Engineer: The target is protein-export protein SecB: MIDKSIESHLIFRGYKVLHLSYKLNQNFKSQKNKSIPLDFKVRTESTVDETNNEITVDLFCNIFEESPEKDNPFHLEVNLRGWFKTNSTVEKNELYRYAEINAPAILFPFLRTVVSSITMAANVPPVILPLVNINRLNELQKQ

The starting minibinder is: NSSLSKAELILILLIILLTNMVIDKINFKEGKIDLTKEEYLEGFKSRMIAAKYFIEKYKEESQ

In silico complex, binder last:
Amino acid sequence: MIDKSIESHLIFRGYKVLHLSYKLNQNFKSQKNKSIPLDFKVRTESTVDETNNEITVDLFCNIFEESPEKDNPFHLEVNLRGWFKTNSTVEKNELYRYAEINAPAILFPFLRTVVSSITMAANVPPVILPLVNINRLNELQKQ
Amino acid sequence: NSSLSKAELILILLIILLTNMVIDKINFKEGKIDLTKEEYLEGFKSRMIAAKYFIEKYKEESQ
């Protein structure tokens, strides 16, 4: 029962979209009654300000990245930044662990919401980024 | 009424988040999500933090 352990040590202060790019593939040829498998990549970067106990997380999302070998329905890029603060009782090692693990996990639902909002407004089939362990996804994409 | 309209736009974001969470639960029960039960439940805490954020933003815009 750690009902307030994250909220008492790591406070989410808000987010902003830093970059947004949407481009419809006007030549896309849909196949009848076939859904297109979602092709997406998410990369994270975390920054720690030890003096002020602040954490900044950037999520860089690419959906249907353009490729000469793929015919995708659209291309969407979303770069999202979140701000977090920890209390003064958090040790330095814990501060970096919060920055690498907990903060990206908290920010990811906001990215999912933004992506769904944009695709709905663009009047394409709405996209719901799948639930993934964002930390495992980062490990796979660190090559 | 423009402040009420801004608050209502924030509710739309909350509804999208909550709808995604309902879909997530269905997909998890159907085995369509590559997460352990522990990972899913831990991630649920993060999604609730996001929901709380939008609830607080709604309250701010409603006043």

Analyst: None of these binders has been made or tested; the structures and binding effects are all predictions.

Engineer: Does the first trial, N20E in helix 1 with R47I in helix 2, weaken binding?

Analyst: No, predicted binding looks unaffected. Binder Glu20 keeps asparagine's contact with target Ile128, meets Arg112 and hydrogen-bonds to Thr113 and Ser116. Binder Ile47 removes a positive charge near target Arg112 but loses Leu131. Gains and losses may cancel. The starting design remains the template, meaning the best design so far.

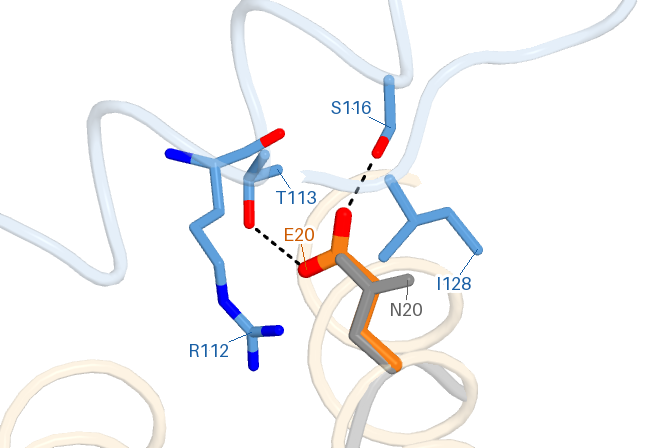
N20E beside target Arg112, Thr113, Ser116 and Ile128, with the old side chain gray, the new one orange and target residues blue. Dashes in these pictures mark polar contacts in a single prediction; a bond that most other predictions lack is treated as absent in the text.

Engineer: Is binding better after R47I with L17Y in helix 1, or not?

Analyst: It's predicted to be far worse, with no reliable bound structure. Binder Leu17 rests against target Pro109, where tyrosine may be too bulky. Since R47I is tolerated in the previous trial, L17Y is the likelier cause.

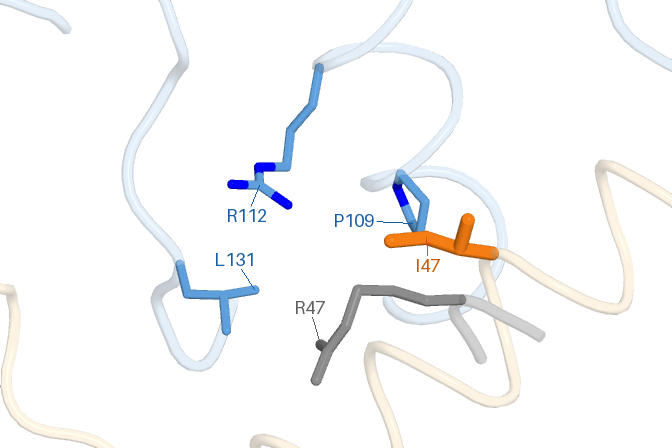
R47I overlaid on the template's pose, with target Pro109, Arg112 and Leu131.

Engineer: What do I16K, I33Y, L35M and Y53V do to binding?

Analyst: They weaken predicted binding sharply, leaving the binder's placement uncertain. In the template, Ile16 in helix 1 meets target Thr113, Ser117 and Met120, both loop residues touch target Leu131, and Tyr53 in helix 2 covers target Phe12, Gly14, Tyr15 and Phe110. With all these patches altered, no single edit can be blamed.

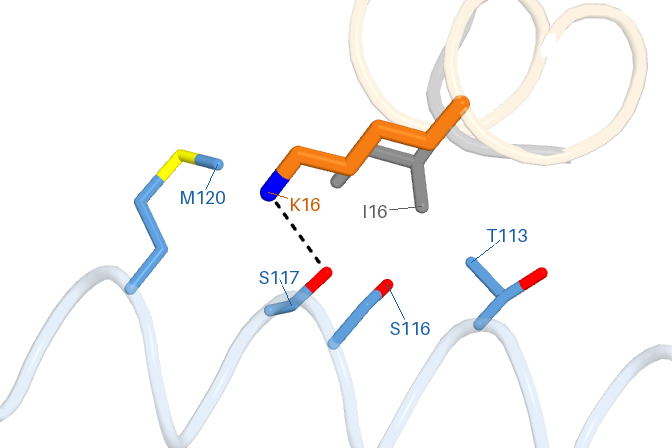
I16K with target Thr113, Ser116, Ser117 and Met120.

Engineer: Does combining L9I, N20Q, K25E and R47K improve binding, or is it a liability?

Analyst: It's a predicted liability. Binder positions 9 and 25, in helix 1, make no lasting contact before or after. Gln20 hydrogen-bonds to target Ser116 and the Arg112 backbone. However, binder Lys47 loses target Leu131 while staying positive, and binder Leu17 leaves target Pro109. The contacts don't clearly explain the decline.

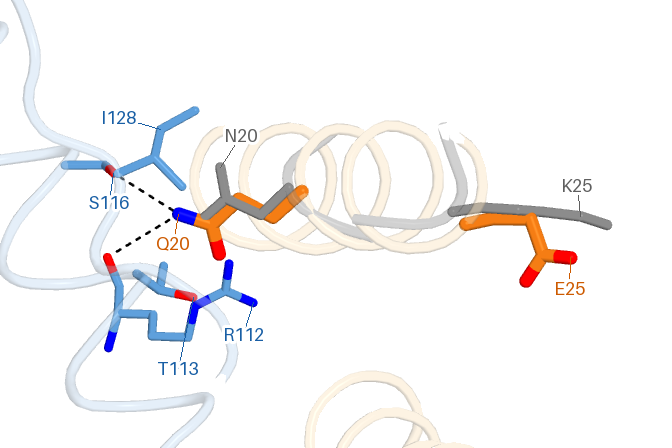
N20Q and K25E with target Arg112, Thr113, Ser116 and Ile128.

Engineer: Do L13F, I16F, D34Q and R47A weaken binding?

Analyst: Yes, greatly, and the prediction settles on no dependable arrangement. Binder Leu13 and Ile16 both lie against the target helix at Thr113, where phenylalanine rings might crowd each other. The edits also alter the loop's Asp34, whose backbone bonds to target Arg136, and shorten binder Arg47, so the cause is unclear.

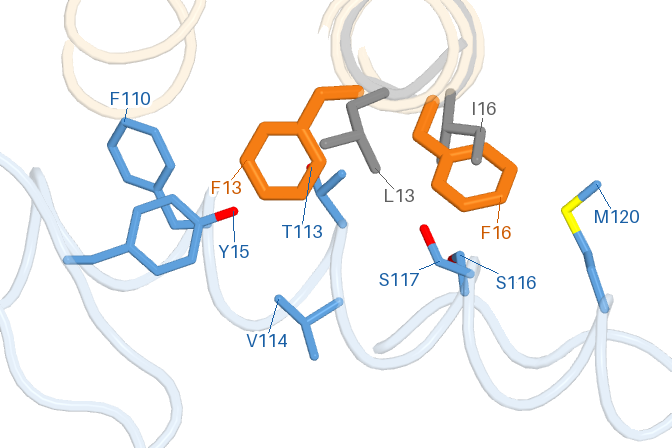
I16F and L13F on the template's pose, near target Tyr15, Phe110, Thr113, Ser117 and Met120.

Engineer: Is binding better after E39Q and I49Y, both in helix 2, or not?

Analyst: No, it's computed to be much worse, without a trustworthy pose. Binder Glu39 forms a salt bridge with target Arg136 and a hydrogen bond with Asn133; neutral glutamine cannot keep the bridge. Binder Ile49 fits against target Glu7 and Ile106, where tyrosine may lack room.

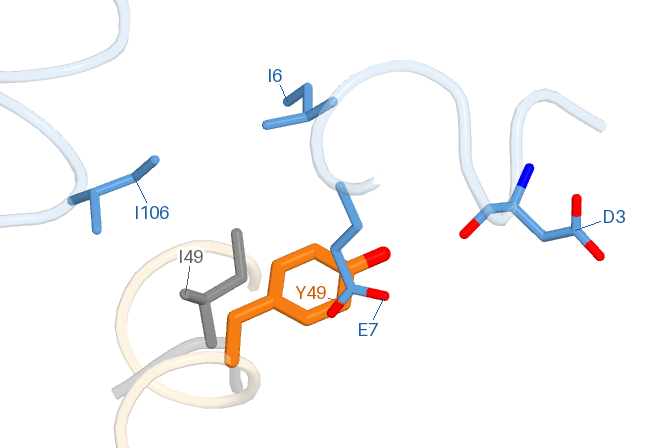
I49Y overlaid on the template's pose, with target Asp3, Ile6, Glu7 and Ile106.

Engineer: What does T19R, in helix 1, do to binding alongside R47Q?

Analyst: The pair strengthens predicted binding and gives us a new template. Binder Arg19 reaches target Met120, whereas threonine has no stable partner. Binder Gln47 keeps target Pro109, loses Leu131 and removes the like charge beside Arg112. Less repulsion plausibly helps, but the isoleucine and alanine variants also remove that charge without a gain, so neither edit earns sole credit.

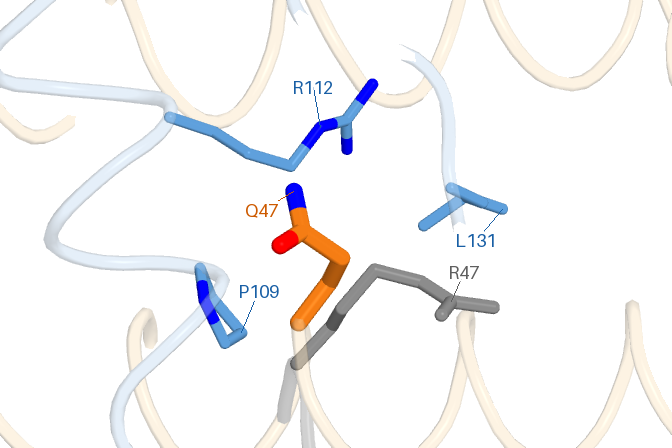
R47Q with target Pro109, Arg112 and Leu131.

Engineer: Do L13Y, D24G, L35E and Q47G improve binding, or are they a liability?

Analyst: They're a severe predicted liability, and no convincing complex emerges. Binder Asp24, in helix 1, gives up the charge that pairs with target Arg112, while binder Leu35 becomes an acid beside nonpolar target Leu131. A glycine in each helix may also loosen the fold.

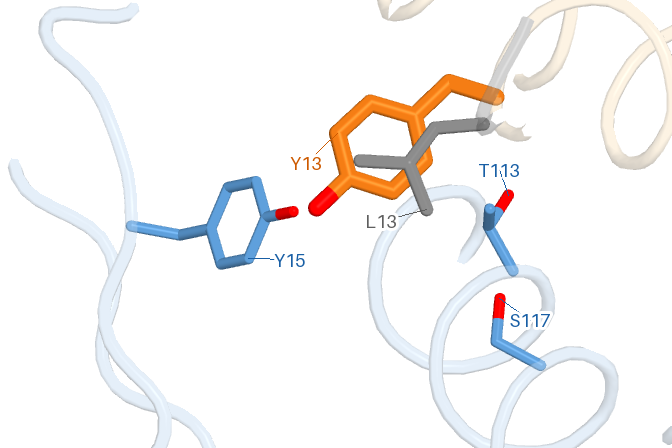
L13Y placed on the template's pose, with target Tyr15, Thr113 and Ser117.

Engineer: Do D24I and E39V weaken binding?

Analyst: Yes, by a wide margin in the prediction, which cannot place the binder reliably. These binder acids pair with target Arg112 and Arg136, respectively. Nonpolar replacements can form neither salt bridge, which suggests that at least one bridge matters.

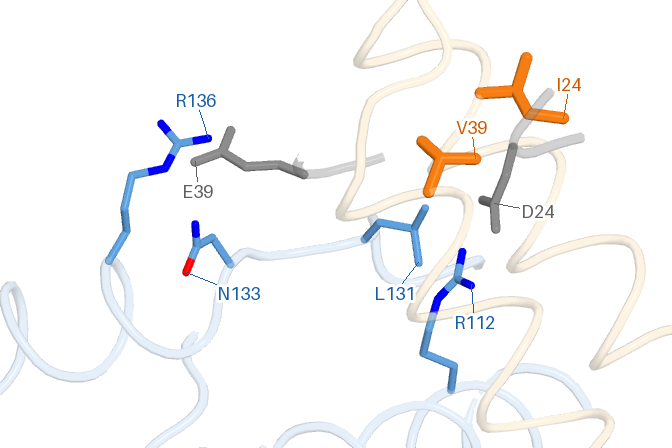
E39V and D24I on the template's pose, with target Arg112, Leu131, Asn133 and Arg136.

Engineer: Is binding better after I16H and Y53I, or not?

Analyst: It's expected to be far worse. Binder His16 gains a hydrogen bond to target Ser117 but loses Thr113. Binder Ile53 keeps target Phe12 and Phe110 but loses Gly14. Hydrogen bonds to target Ser116 and Asn133 also disappear. The new polar contact apparently cannot make up for the poorer fit.

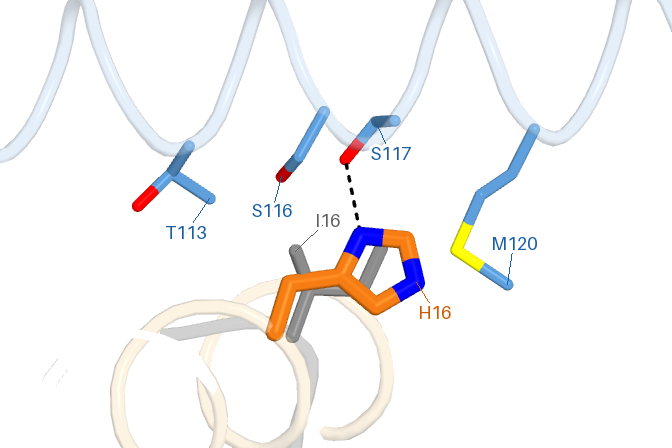
I16H with target Thr113, Ser116, Ser117 and Met120.

Engineer: What do E38D and E39D, in helix 2, do to binding?

Analyst: They greatly weaken modelled binding. Binder residue 38 loses target Met1, and residue 39 loses target Asn133 and Arg136. Binder Asp34 also lets go of that arginine. Aspartate has glutamate's charge but is one carbon shorter, so reach appears to matter here.

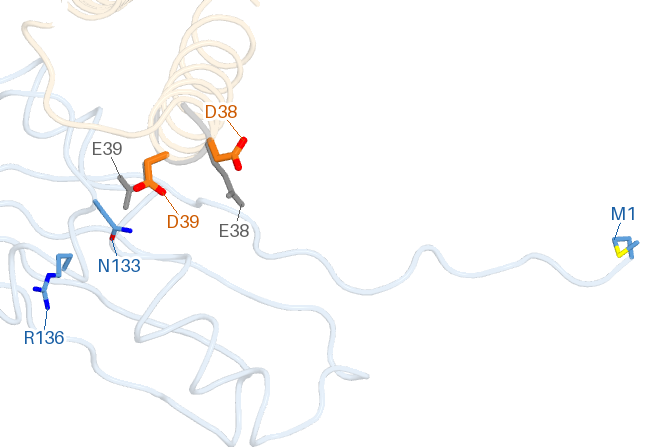
E39D and E38D with target Met1, Asn133 and Arg136.

Engineer: Does L35E with F54I improve binding, or is it a liability?

Analyst: It's a major predicted liability, with the bound arrangement unresolved. The loop again gets a charge where its Leu35 meets target Leu131. Helix 2 also loses the Phe54 ring that lies against target Tyr15 and Phe110. Either loss of nonpolar surface could be responsible.

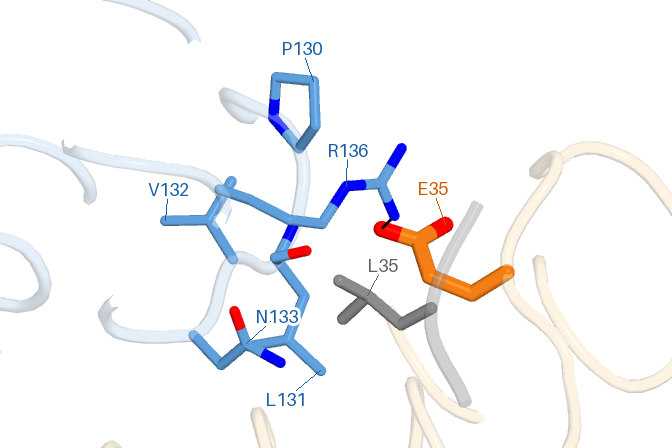
L35E with target Pro130, Leu131, Val132, Asn133 and Arg136.

Engineer: Do I33L in the loop and S46N in helix 2 weaken binding?

Analyst: No, they strengthen predicted binding, and both enter the template. Binder Leu33 grazes target Pro130 and Leu131, where isoleucine has no lasting contact. Binder Ser46 touches target Pro109 and bonds to the Ala105 backbone; asparagine instead nestles against target Ala105 and Ile106. A closer fit may explain the gain, which comes even though binder Arg19 leaves target Met120.

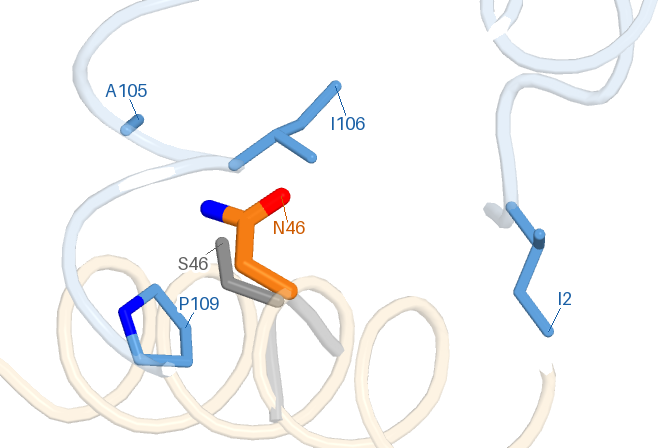
S46N with target Ile2, Ala105, Ile106 and Pro109.

Engineer: Is binding better after N20L with F44K in helix 2, or not?

Analyst: Not better; it's predicted to be about the same, so the template stays. Binder Leu20 trades a hydrogen bond to target Ser116 for packing against Arg112, keeping Ile128. Binder Lys44 drops phenylalanine's faint contact with target Leu131, and binder Ile23 leaves target Ile128. The exchanges seem to balance.

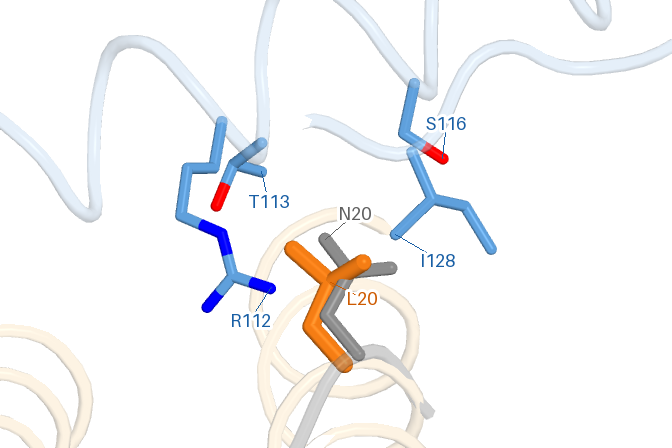
N20L with target Arg112, Thr113, Ser116 and Ile128.

Engineer: What do N20L and F44K do to binding when E30K and G43A join them?

Analyst: They strengthen computed binding, and all four pass into the template. Binder positions 20 and 44 behave as before, so the difference lies with the added pair. Position 30, in helix 1, has no regular target partner either way. Ala43, in helix 2, sits against target Leu131, which glycine only brushes. Its methyl group may fill a gap and steady the helix, though E30K could contribute. Binder Gln47 also gains a hydrogen bond to target Arg112.

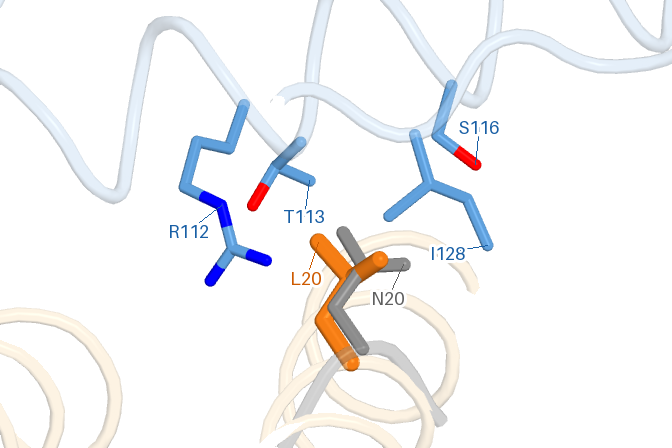
N20L among target Arg112, Thr113, Ser116 and Ile128.

Engineer: Do I16R, L17V, N46V and I49R improve binding, or are they a liability?

Analyst: They're a large predicted liability. Binder Arg16 and Arg49 hydrogen-bond to target Ser117 and the Leu10 backbone, respectively. Binder Val17 meets target Thr113, and binder Val46 swaps target Ala105 for Pro109. But binder positions 13 and 16 both lose target Thr113, and binder Tyr53 loses target Tyr15. That lost packing may outweigh the new bonds.

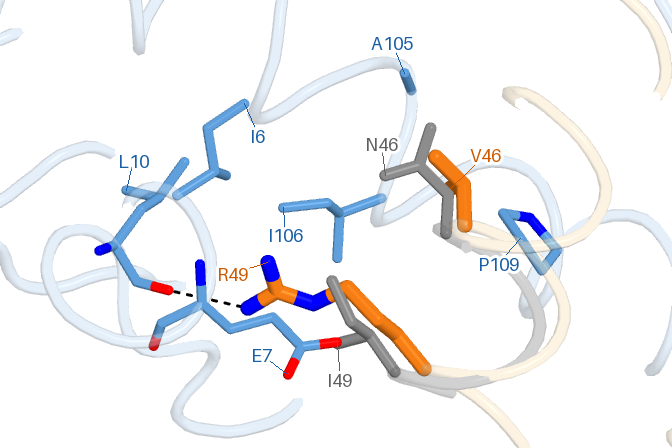
I49R and N46V with target Ile6, Glu7, Leu10, Ala105, Ile106 and Pro109.

Engineer: Do L17H, L20Y, L33F and E39I weaken binding?

Analyst: Yes, predicted binding falls steeply, and the binder shifts. Its His17 meets target Thr113, its Tyr20 bonds to target Ser116, and its Phe33 keeps target Leu131. However, binder Ile39 loses the salt bridge to target Arg136 and the hydrogen bond to Asn133, while binder Ile16 leaves target Thr113 and Ser117. Added bulk and the missing acid could both contribute.

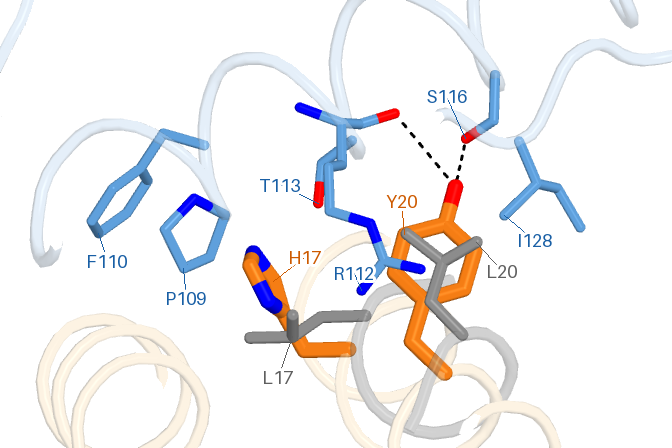
L20Y and L17H with target Pro109, Phe110, Arg112, Thr113, Ser116 and Ile128.

Engineer: Is binding better after I16L, L33I, L35F and E39Q, or not?

Analyst: No, it's predicted to be worse. Binder Phe35 preserves leucine's contacts, but binder Leu16 loses target Thr113 and binder Ile33 only skims target Leu131. Binder Gln39 and Asp34 both lose target Arg136. Even these conservative edits seem to disturb useful shape and charge matches.

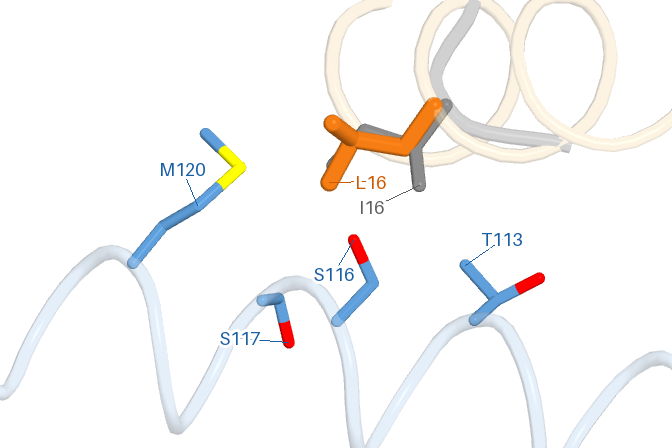
I16L with target Thr113, Ser116, Ser117 and Met120.

Engineer: Which design is best overall?

Analyst: The template carrying T19R, N20L, E30K, I33L, G43A, F44K, S46N and R47Q. It is predicted to bind far better than the start, with a confidently modelled interface: NSSLSKAELILILLIILLRLMVIDKINFKKGKLDLTKEEYLEAKKNQMIAAKYFIEKYKEESQ

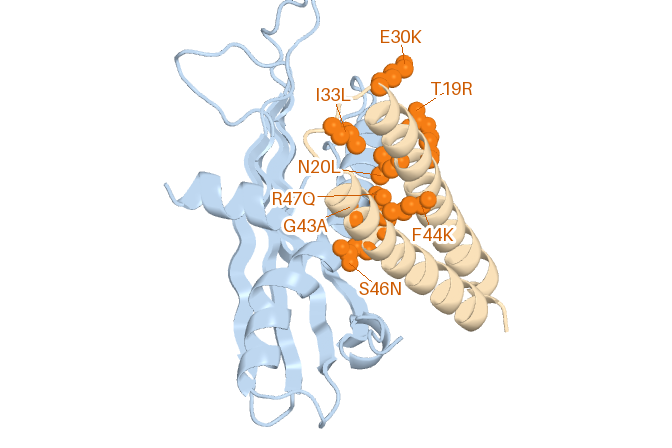
The final complex, with the target pale blue, the binder pale orange and side chains that differ from the start as orange spheres.

Engineer: What does this target want from a binder?

Analyst: The predictions favor closely fitted nonpolar patches supported by salt bridges. Helix 1 supplies aliphatic side chains: Leu13 and Ile16 along the target helix around Thr113, and Leu20 by target Ile128, though polar residues can also serve at 20. Binder Leu33, Leu35, Tyr40 and a small Ala43 surround target Leu131, while binder rings Tyr53 and Phe54 cover target Tyr15 and Phe110.

They also favor binder Asp24 facing target Arg112, binder Asp34 and the longer Glu39 facing target Arg136, and binder Lys52 facing target Glu7. Neutral amides suit binder positions 46 and 47.

They disfavor shortening or neutralizing binder Glu39, replacing Ile16 or Ile49, putting rings at 13 or 17, charging 35, and removing the rings at 53 or 54. Each warning comes from combined edits, so it is an inference, best supported at 16 and 39, where varied replacements all accompany weaker predicted binding.